Reshaping a minibinder against a Rhododendron protein

The binder covered a largely helical surface of a reverse transcriptase zinc-binding domain-containing protein from Rhododendron griersonianum. Aromatic and aliphatic side chains lined this surface, with charged and polar groups around them. The binder, 84 residues long, lay against it with two helices and the loop between them.

Target sequence: MRIGIIHQQHQALCKFCGETLESIDHSFLFCQPVWNVWCEILDWWGIQWVTPSSVSGLINWWLSYRQKQKVKVIWDCIPFAVLWSLWRMRNEHTFQNKVLNWNEVVELIKLRIAFWVKSKWFESDYSITDFIYRLRSIILAS

Starting binder: DFDLFFVLIQKLFIRWARYVLARVENDDDDDDDDDLFILATIVYSFFRESEDYFKKYYGDDSAVDRYQREFERLMREFRRLFKQ

Backbone model:
Amino acid sequence: MRIGIIHQQHQALCKFCGETLESIDHSFLFCQPVWNVWCEILDWWGIQWVTPSSVSGLINWWLSYRQKQKVKVIWDCIPFAVLWSLWRMRNEHTFQNKVLNWNEVVELIKLRIAFWVKSKWFESDYSITDFIYRLRSIILAS
Amino acid sequence: DFDLFFVLIQKLFIRWARYVLARVENDDDDDDDDDLFILATIVYSFFRESEDYFKKYYGDDSAVDRYQREFERLMREFRRLFKQ
């Protein structure tokens, strides 16, 4: 038995666009500003993607992507960082009435990834600033 | 719908963590300890942020208690895999 959450269908619109029924695939992939976030993250890495049909398809494609050895673990954490940051923004918007700021969320995703890998990069030749703003050059040079 | 997104994020997190850990364990790369450290940092970060976030916005809701129990199970599983 599904507990009464299903019976509140009027609250089921996507919290980002307010136009389409909220679903995993719409709200975390196909909603237009969300799609733009994924594209900006892939552009940050210099990669064009094959358009996935679902969040599960995105994750499968992402984890199967043959990335350079030195950055593969970082690459593999990115979709999780994106999904978590979108989840937080959705909830802050929904429950605290915070204004959606799509440029800010892209920068926060980059910072979150940089923080997660800080110990590996911070004690090397690369700073957090180098990671965020020079990543493409660093990947190409390695 | 909140409960559905919460469950999905947990499932994606554990699936991702197991995939990365299994790949690291099967690799002959000298970086394996560094990669395991990064994975542990990510898992710990998600646990801290999730707990703080749910306490802040959902208080004493039974959904928060379910989340905490599920996340504790995920952390135990990760610890077992990490020690291999």

All structures and outcomes here were computed, so experiments might show different effects on binding. Each step made substitutions in the binder and was compared with the best design so far.

The first step was R15Q+S45T. R15, in the first helix, hydrogen-bonded to target N60, while S45, in the second, grazed target W116. The pair was predicted to be beneficial and was kept. Neither new residue held a steady contact, so the contacts did not explain the gain, although the hydrogen bond was evidently dispensable.

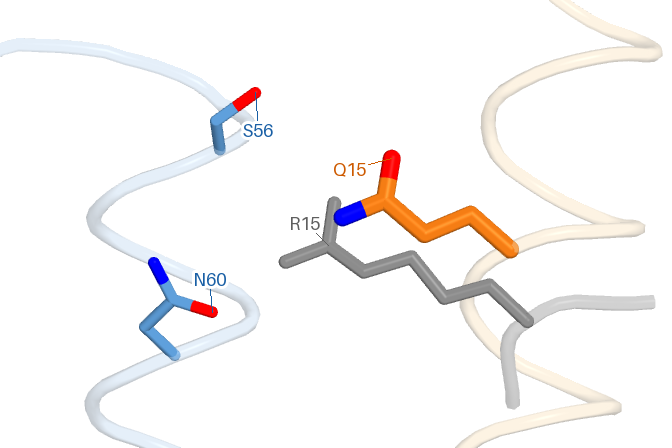
R15Q beside target S56 and N60, with the old side chain gray, the new one orange and target residues blue. Only one of the repeated predictions is pictured each time, with dashes for its possible hydrogen bonds; the text goes by what most predictions agree on, which may be fewer bonds.

I38Y+L39M changed neighbors in the second helix that lightly touched the target, I38 at S119 and L39 at V73 and C77. The result was computed to be neutral, and the pair was set aside. Y38 lay against target W116 and S119, and M39 against V73, but binder W16 lost its hold on target D76. Gains and losses may have cancelled.

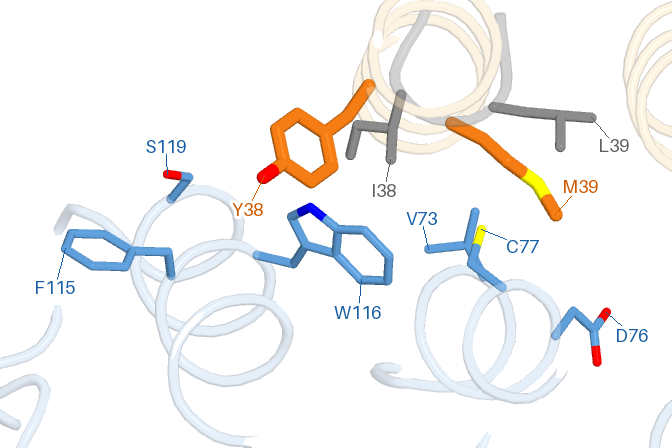
I38Y+L39M with target V73, D76, C77, W116 and S119.

In Y57L+Y58F, both original tyrosines rested on target F95, and Y57 also hydrogen-bonded to Q96. This variant ranked lower and was dropped. The model could not place it reliably, leaving no contacts to interpret.

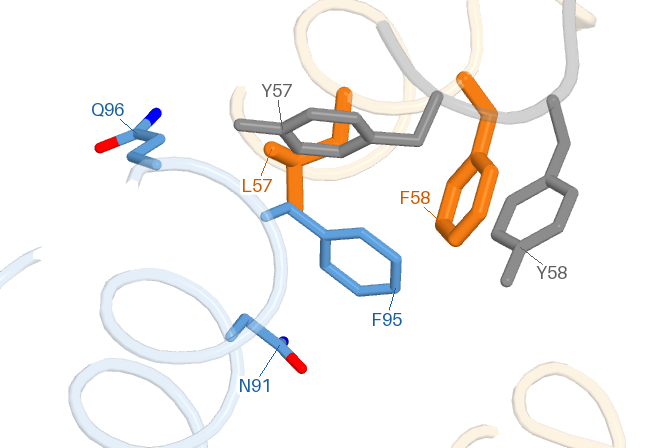
Y57L+Y58F near target N91, F95 and Q96.

Next came W16L+D34E. W16 packed against target D76, C77 and F80 and hydrogen-bonded to the D76 backbone, whereas D34 had no stable partner. The modelled interface improved, and both substitutions were carried forward. The binder shifted: L16 touched target F80, E34 reached target K120, and binder L12 gained target F28 and V55. The smaller leucine may have let the first helix settle differently, though the longer glutamate could also have contributed.

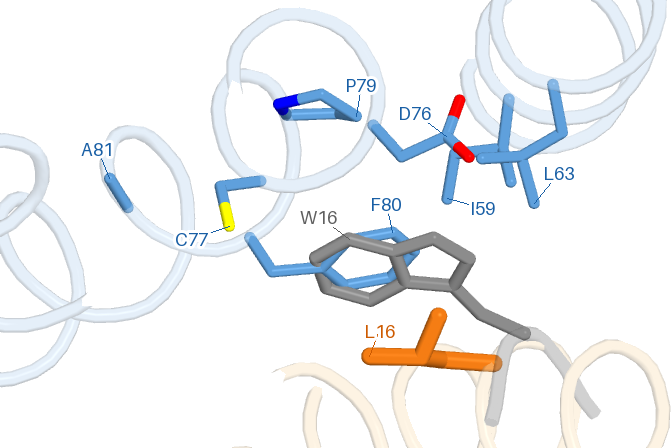
W16L among target I59, L63, D76, C77, P79 and F80.

I42A+F46I reduced two side chains on the second helix. I42 had contacted target C77 and W116, and F46 target W84 and W87. The change was computed to be favorable and was retained. A42 now met target F80 and W116, and I46 met F80 and W84, while binder M-free first-helix positions F5 and I9 gained target I24. Against such large target rings, compact hydrophobic residues probably allowed a closer fit.

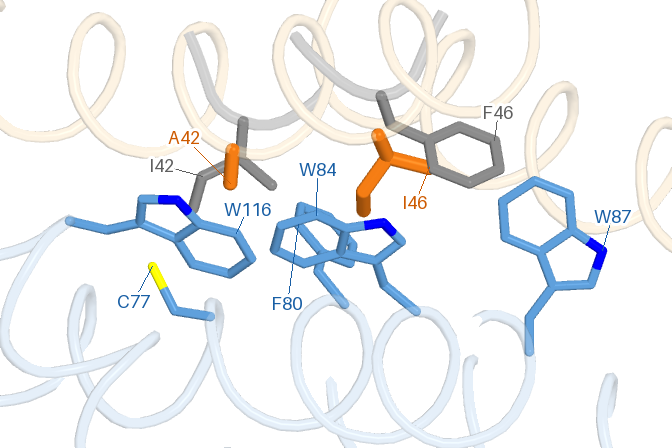
I42A+F46I facing target C77, F80, W84, W87 and W116.

I46G+S50I altered the same face, where I46 sat on target F80 and W84 and S50 on W87. It scored far below the best design so far and was rejected. G46 made no lasting contact, I50 touched target W84, and the binder moved. Glycine removes hydrophobic surface and tends to weaken helices, a plausible cause, though the added bulk at position 50 could share the blame.

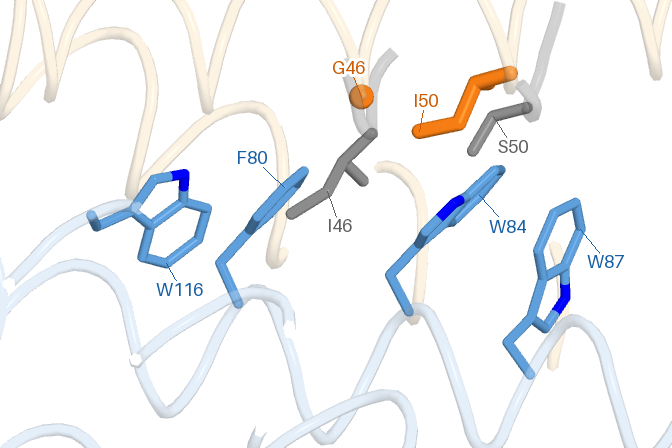
I46G+S50I with target F80, W84, W87 and W116.

The following step was F5M+D31Y. F5 lay among target E22, S23, I24, S27, F28 and R90, while D31, in the loop, had no steady contact. The pair ranked higher and was adopted. M5 preserved most of the phenylalanine's contacts, and Y31 packed against target K72 and hydrogen-bonded to D76. A tyrosine can lie along a lysine's carbon chain while offering its hydroxyl to an acid, so it may have anchored the loop, but its effect was not separated from that of M5.

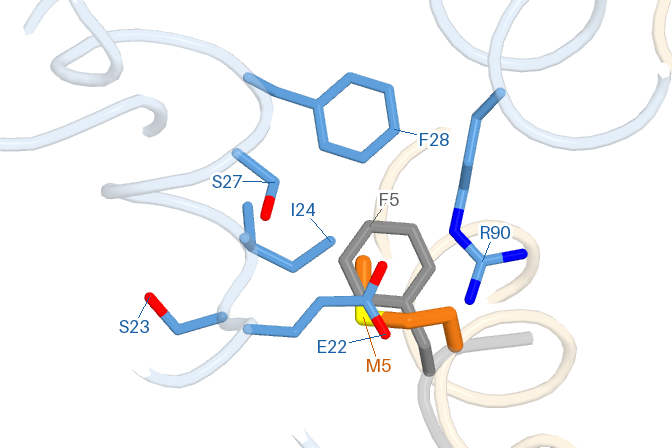
F5M beside target E22, S23, I24, S27, F28 and R90.

F6L+L39Q replaced F6, which leaned on target W87 and N91, and L39, which leaned on V73 and D76. The combination was predicted to be deleterious and was discarded. L6 only brushed W87, and Q39 retained just V73. Less cover for the tryptophan, or a polar amide beside the valine, could account for the decline.

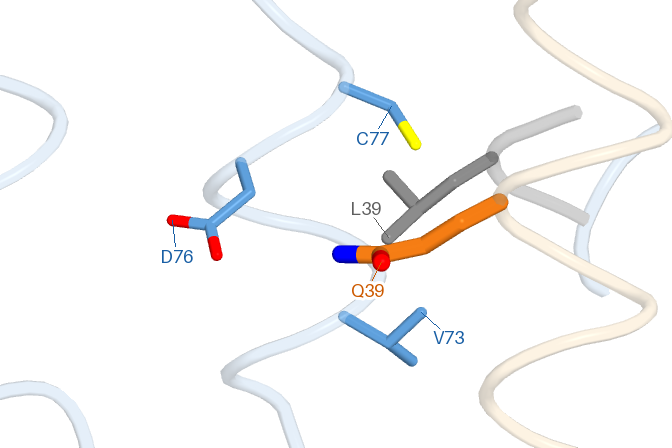
L39Q near target V73, D76 and C77.

F2Y+D35Q involved F2, in faint contact with target I6, and D35, which touched target V73 and formed a salt bridge with K120. The modelled interface deteriorated, so neither was kept. Y2 skimmed target I3, while Q35 stayed on V73 and hydrogen-bonded to Q69. Binder D32 also lost its salt bridge to target K120, suggesting that new hydrogen bonds did not compensate for the charge pairing around this lysine.

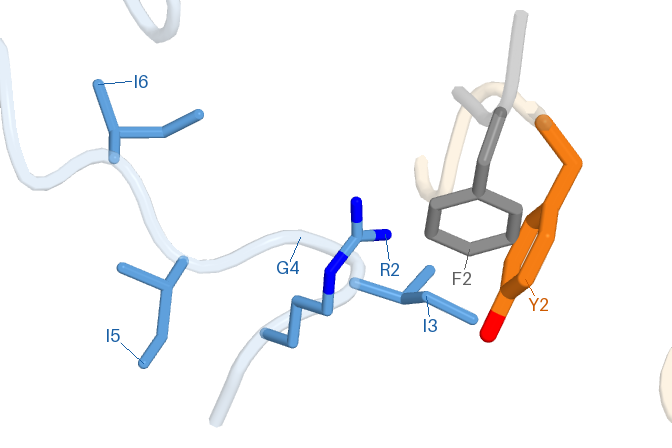
F2Y near target R2, I3, G4, I5 and I6.

E49M+Y57H followed. E49 packed on and hydrogen-bonded to target W84 and formed a salt bridge with R88, while Y57 rested on target F95. The predicted effect was neutral, and the best design so far stood. M49 kept only the packing against W84, and H57 scarcely reached F95. Unless opposing effects were hidden, the salt bridge contributed little net benefit.

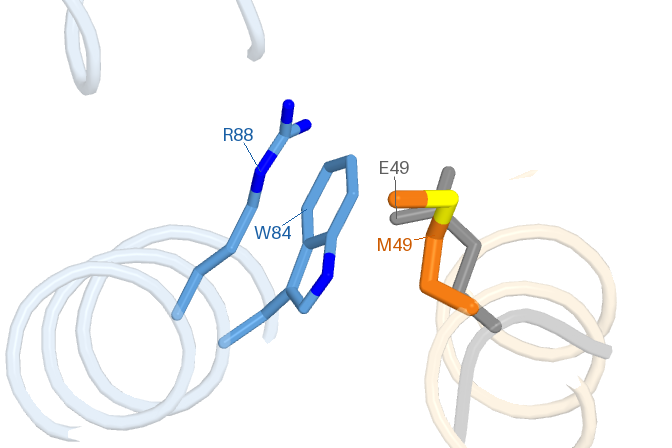
E49M with target W84 and R88.

I38K+I46F changed the isoleucines that contacted target V73 and V117, at position 38, and F80 and W84, at position 46. It was computed to be strongly unfavorable and was not retained. K38 moved to target W116, and F46 exchanged F80 for W87. The lysine brought positive charge near target K120, and the phenylalanine restored bulk removed earlier, so either might have spoiled the fit.

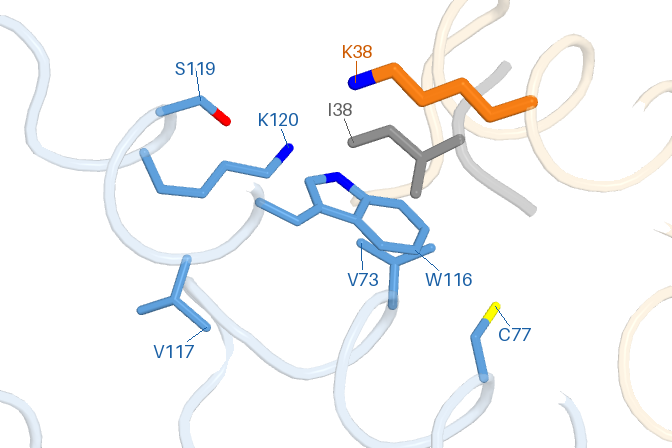
I38K among target V73, C77, W116, V117, S119 and K120.

In L4Q+E49Q, L4 had no regular target partner, and E49 still engaged target W84 and R88. This design scored above the best design so far and replaced it. Q4 likewise made no steady contact. Q49 gave up the salt bridge but, unlike methionine, preserved both the packing and the hydrogen bond to W84. An uncharged amide may satisfy the tryptophan at a lower cost of shedding water, although Q4 could also have helped by making the binder's surface more polar.

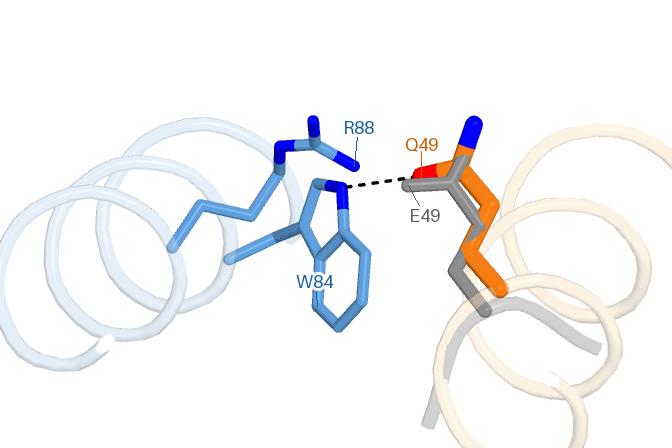
E49Q with target W84 and R88.

I38L+Q49E acted on I38, nestled against target V73, V117 and K120, and on Q49, bonded to target W84. It ranked far lower and was abandoned. L38 touched target V73, I74 and W116 but left V117 and K120. E49 formed salt bridges with target R88 and R112, which did not rescue the design. Leucine branches farther from the backbone than isoleucine and perhaps fitted less well, though this step also undid the earlier amide substitution.

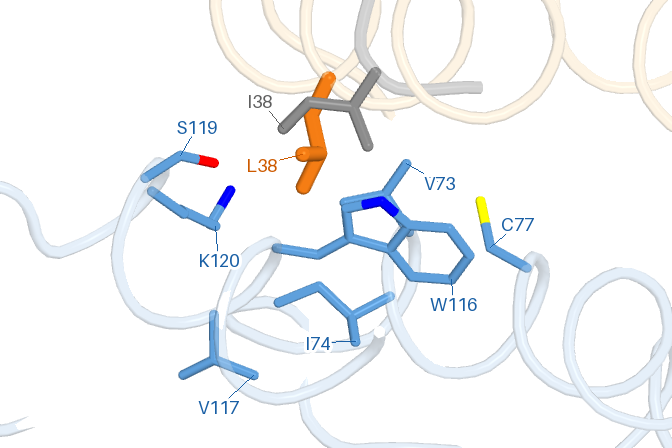
I38L among target V73, I74, C77, W116, V117 and K120.

R23K+I38L paired the same leucine with a change in the first helix. R23 hydrogen-bonded to the target backbone at L63 and Y65, packed on L63 and K72, and formed a salt bridge with D76; I38 had its usual partners. The pair was predicted to be highly deleterious and was dropped. K23 kept the salt bridge and the L63 hydrogen bond but lost the Y65 bond and the packing, while L38 held only target V73. Both substitutions conserved chemistry, which suggested that shape mattered at one or both sites.

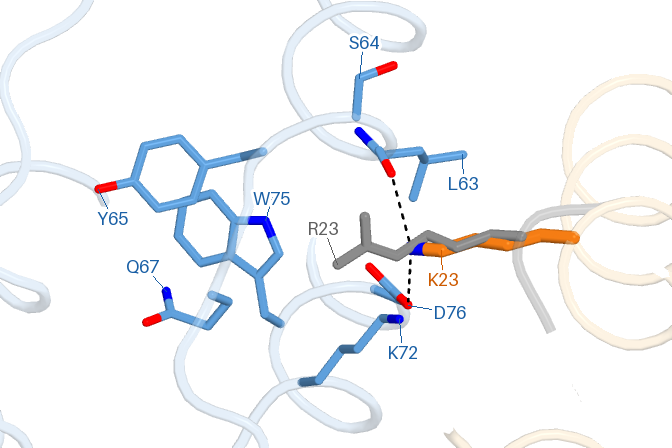
R23K with target L63, Y65, K72 and D76.

L8G+I38L removed the side chain of L8, which covered target I24, and again replaced I38 at target V73, V117 and K120. The modelled interface deteriorated sharply, and the variant was rejected. G8 hardly touched I24, and L38 contacted only target W116. Glycine may have been costly in itself, but I38L had now accompanied large losses with three different partners, making it a likely cause even though it was never tested alone.

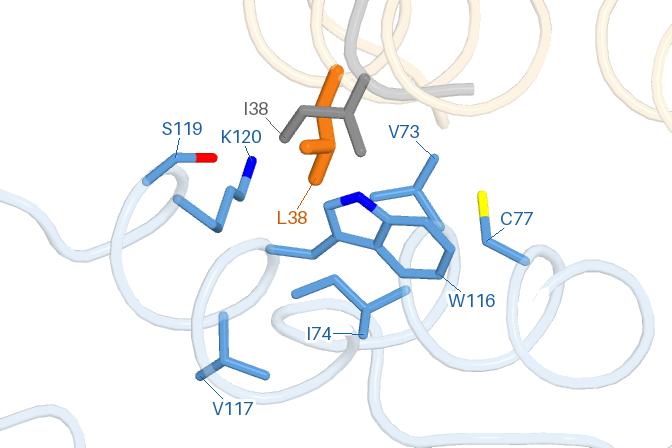
I38L with target V73, W116, V117, S119 and K120.

L8I+Y53L changed L8, on target I24, and Y53, on target N91. The ranking was essentially unchanged, and the pair was not taken up. I8 maintained the I24 contact, and L53 touched both W87 and N91 of the target. These positions appeared to tolerate other hydrophobic shapes.

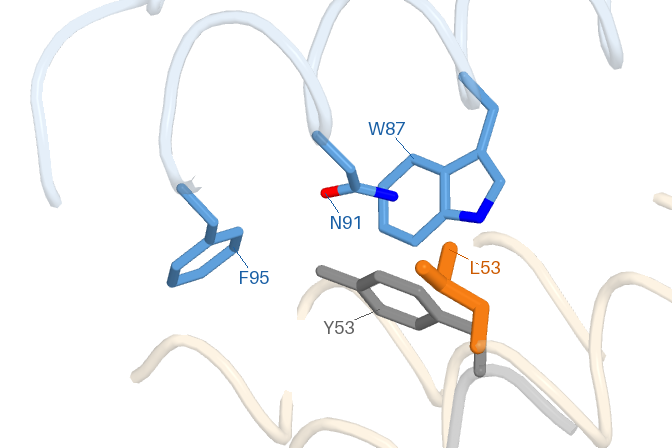
Y53L near target W87, N91 and F95.

The best design overall combined L4Q+F5M+R15Q+W16L+D31Y+D34E+I42A+S45T+F46I+E49Q. It ranked far above the starting binder, and its interface was predicted with confidence.

Final binder: DFDQMFVLIQKLFIQLARYVLARVENDDDDYDDEDLFILATAVYTIFRQSEDYFKKYYGDDSAVDRYQREFERLMREFRRLFKQ

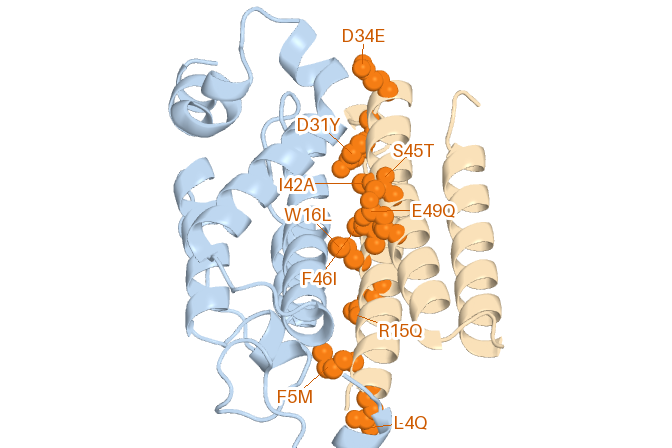
The final complex, with the target pale blue, the binder pale orange and side chains that differ from the start as orange spheres.

The predictions favored a hydrophobic core of moderately sized side chains. On the first helix, binder M5, L8, I9 and L12 covered the region around target I24, F6 covered target W87, and F13, L16 and V20 lay along target L63, F80, L83 and W84. On the second, small A42 and branched I46 suited the aromatic surface of target F80, W84 and W116, while isoleucine at position 38 was favored against target V73, V117 and K120.

Around that core, the preferred design had binder R23 and Y31 engaging target D76, acidic loop residues facing target K72, binder D32, E34 and D35 beside target K120, and uncharged Q49 bonded to target W84. The predictions argued against leucine or lysine at binder position 38, glycine in the contacting helices, renewed bulk at 46, and replacing F6, R23, D35 or the tyrosine pair at 57 and 58 as tried here. Because substitutions came in pairs, each of these warnings remained an inference.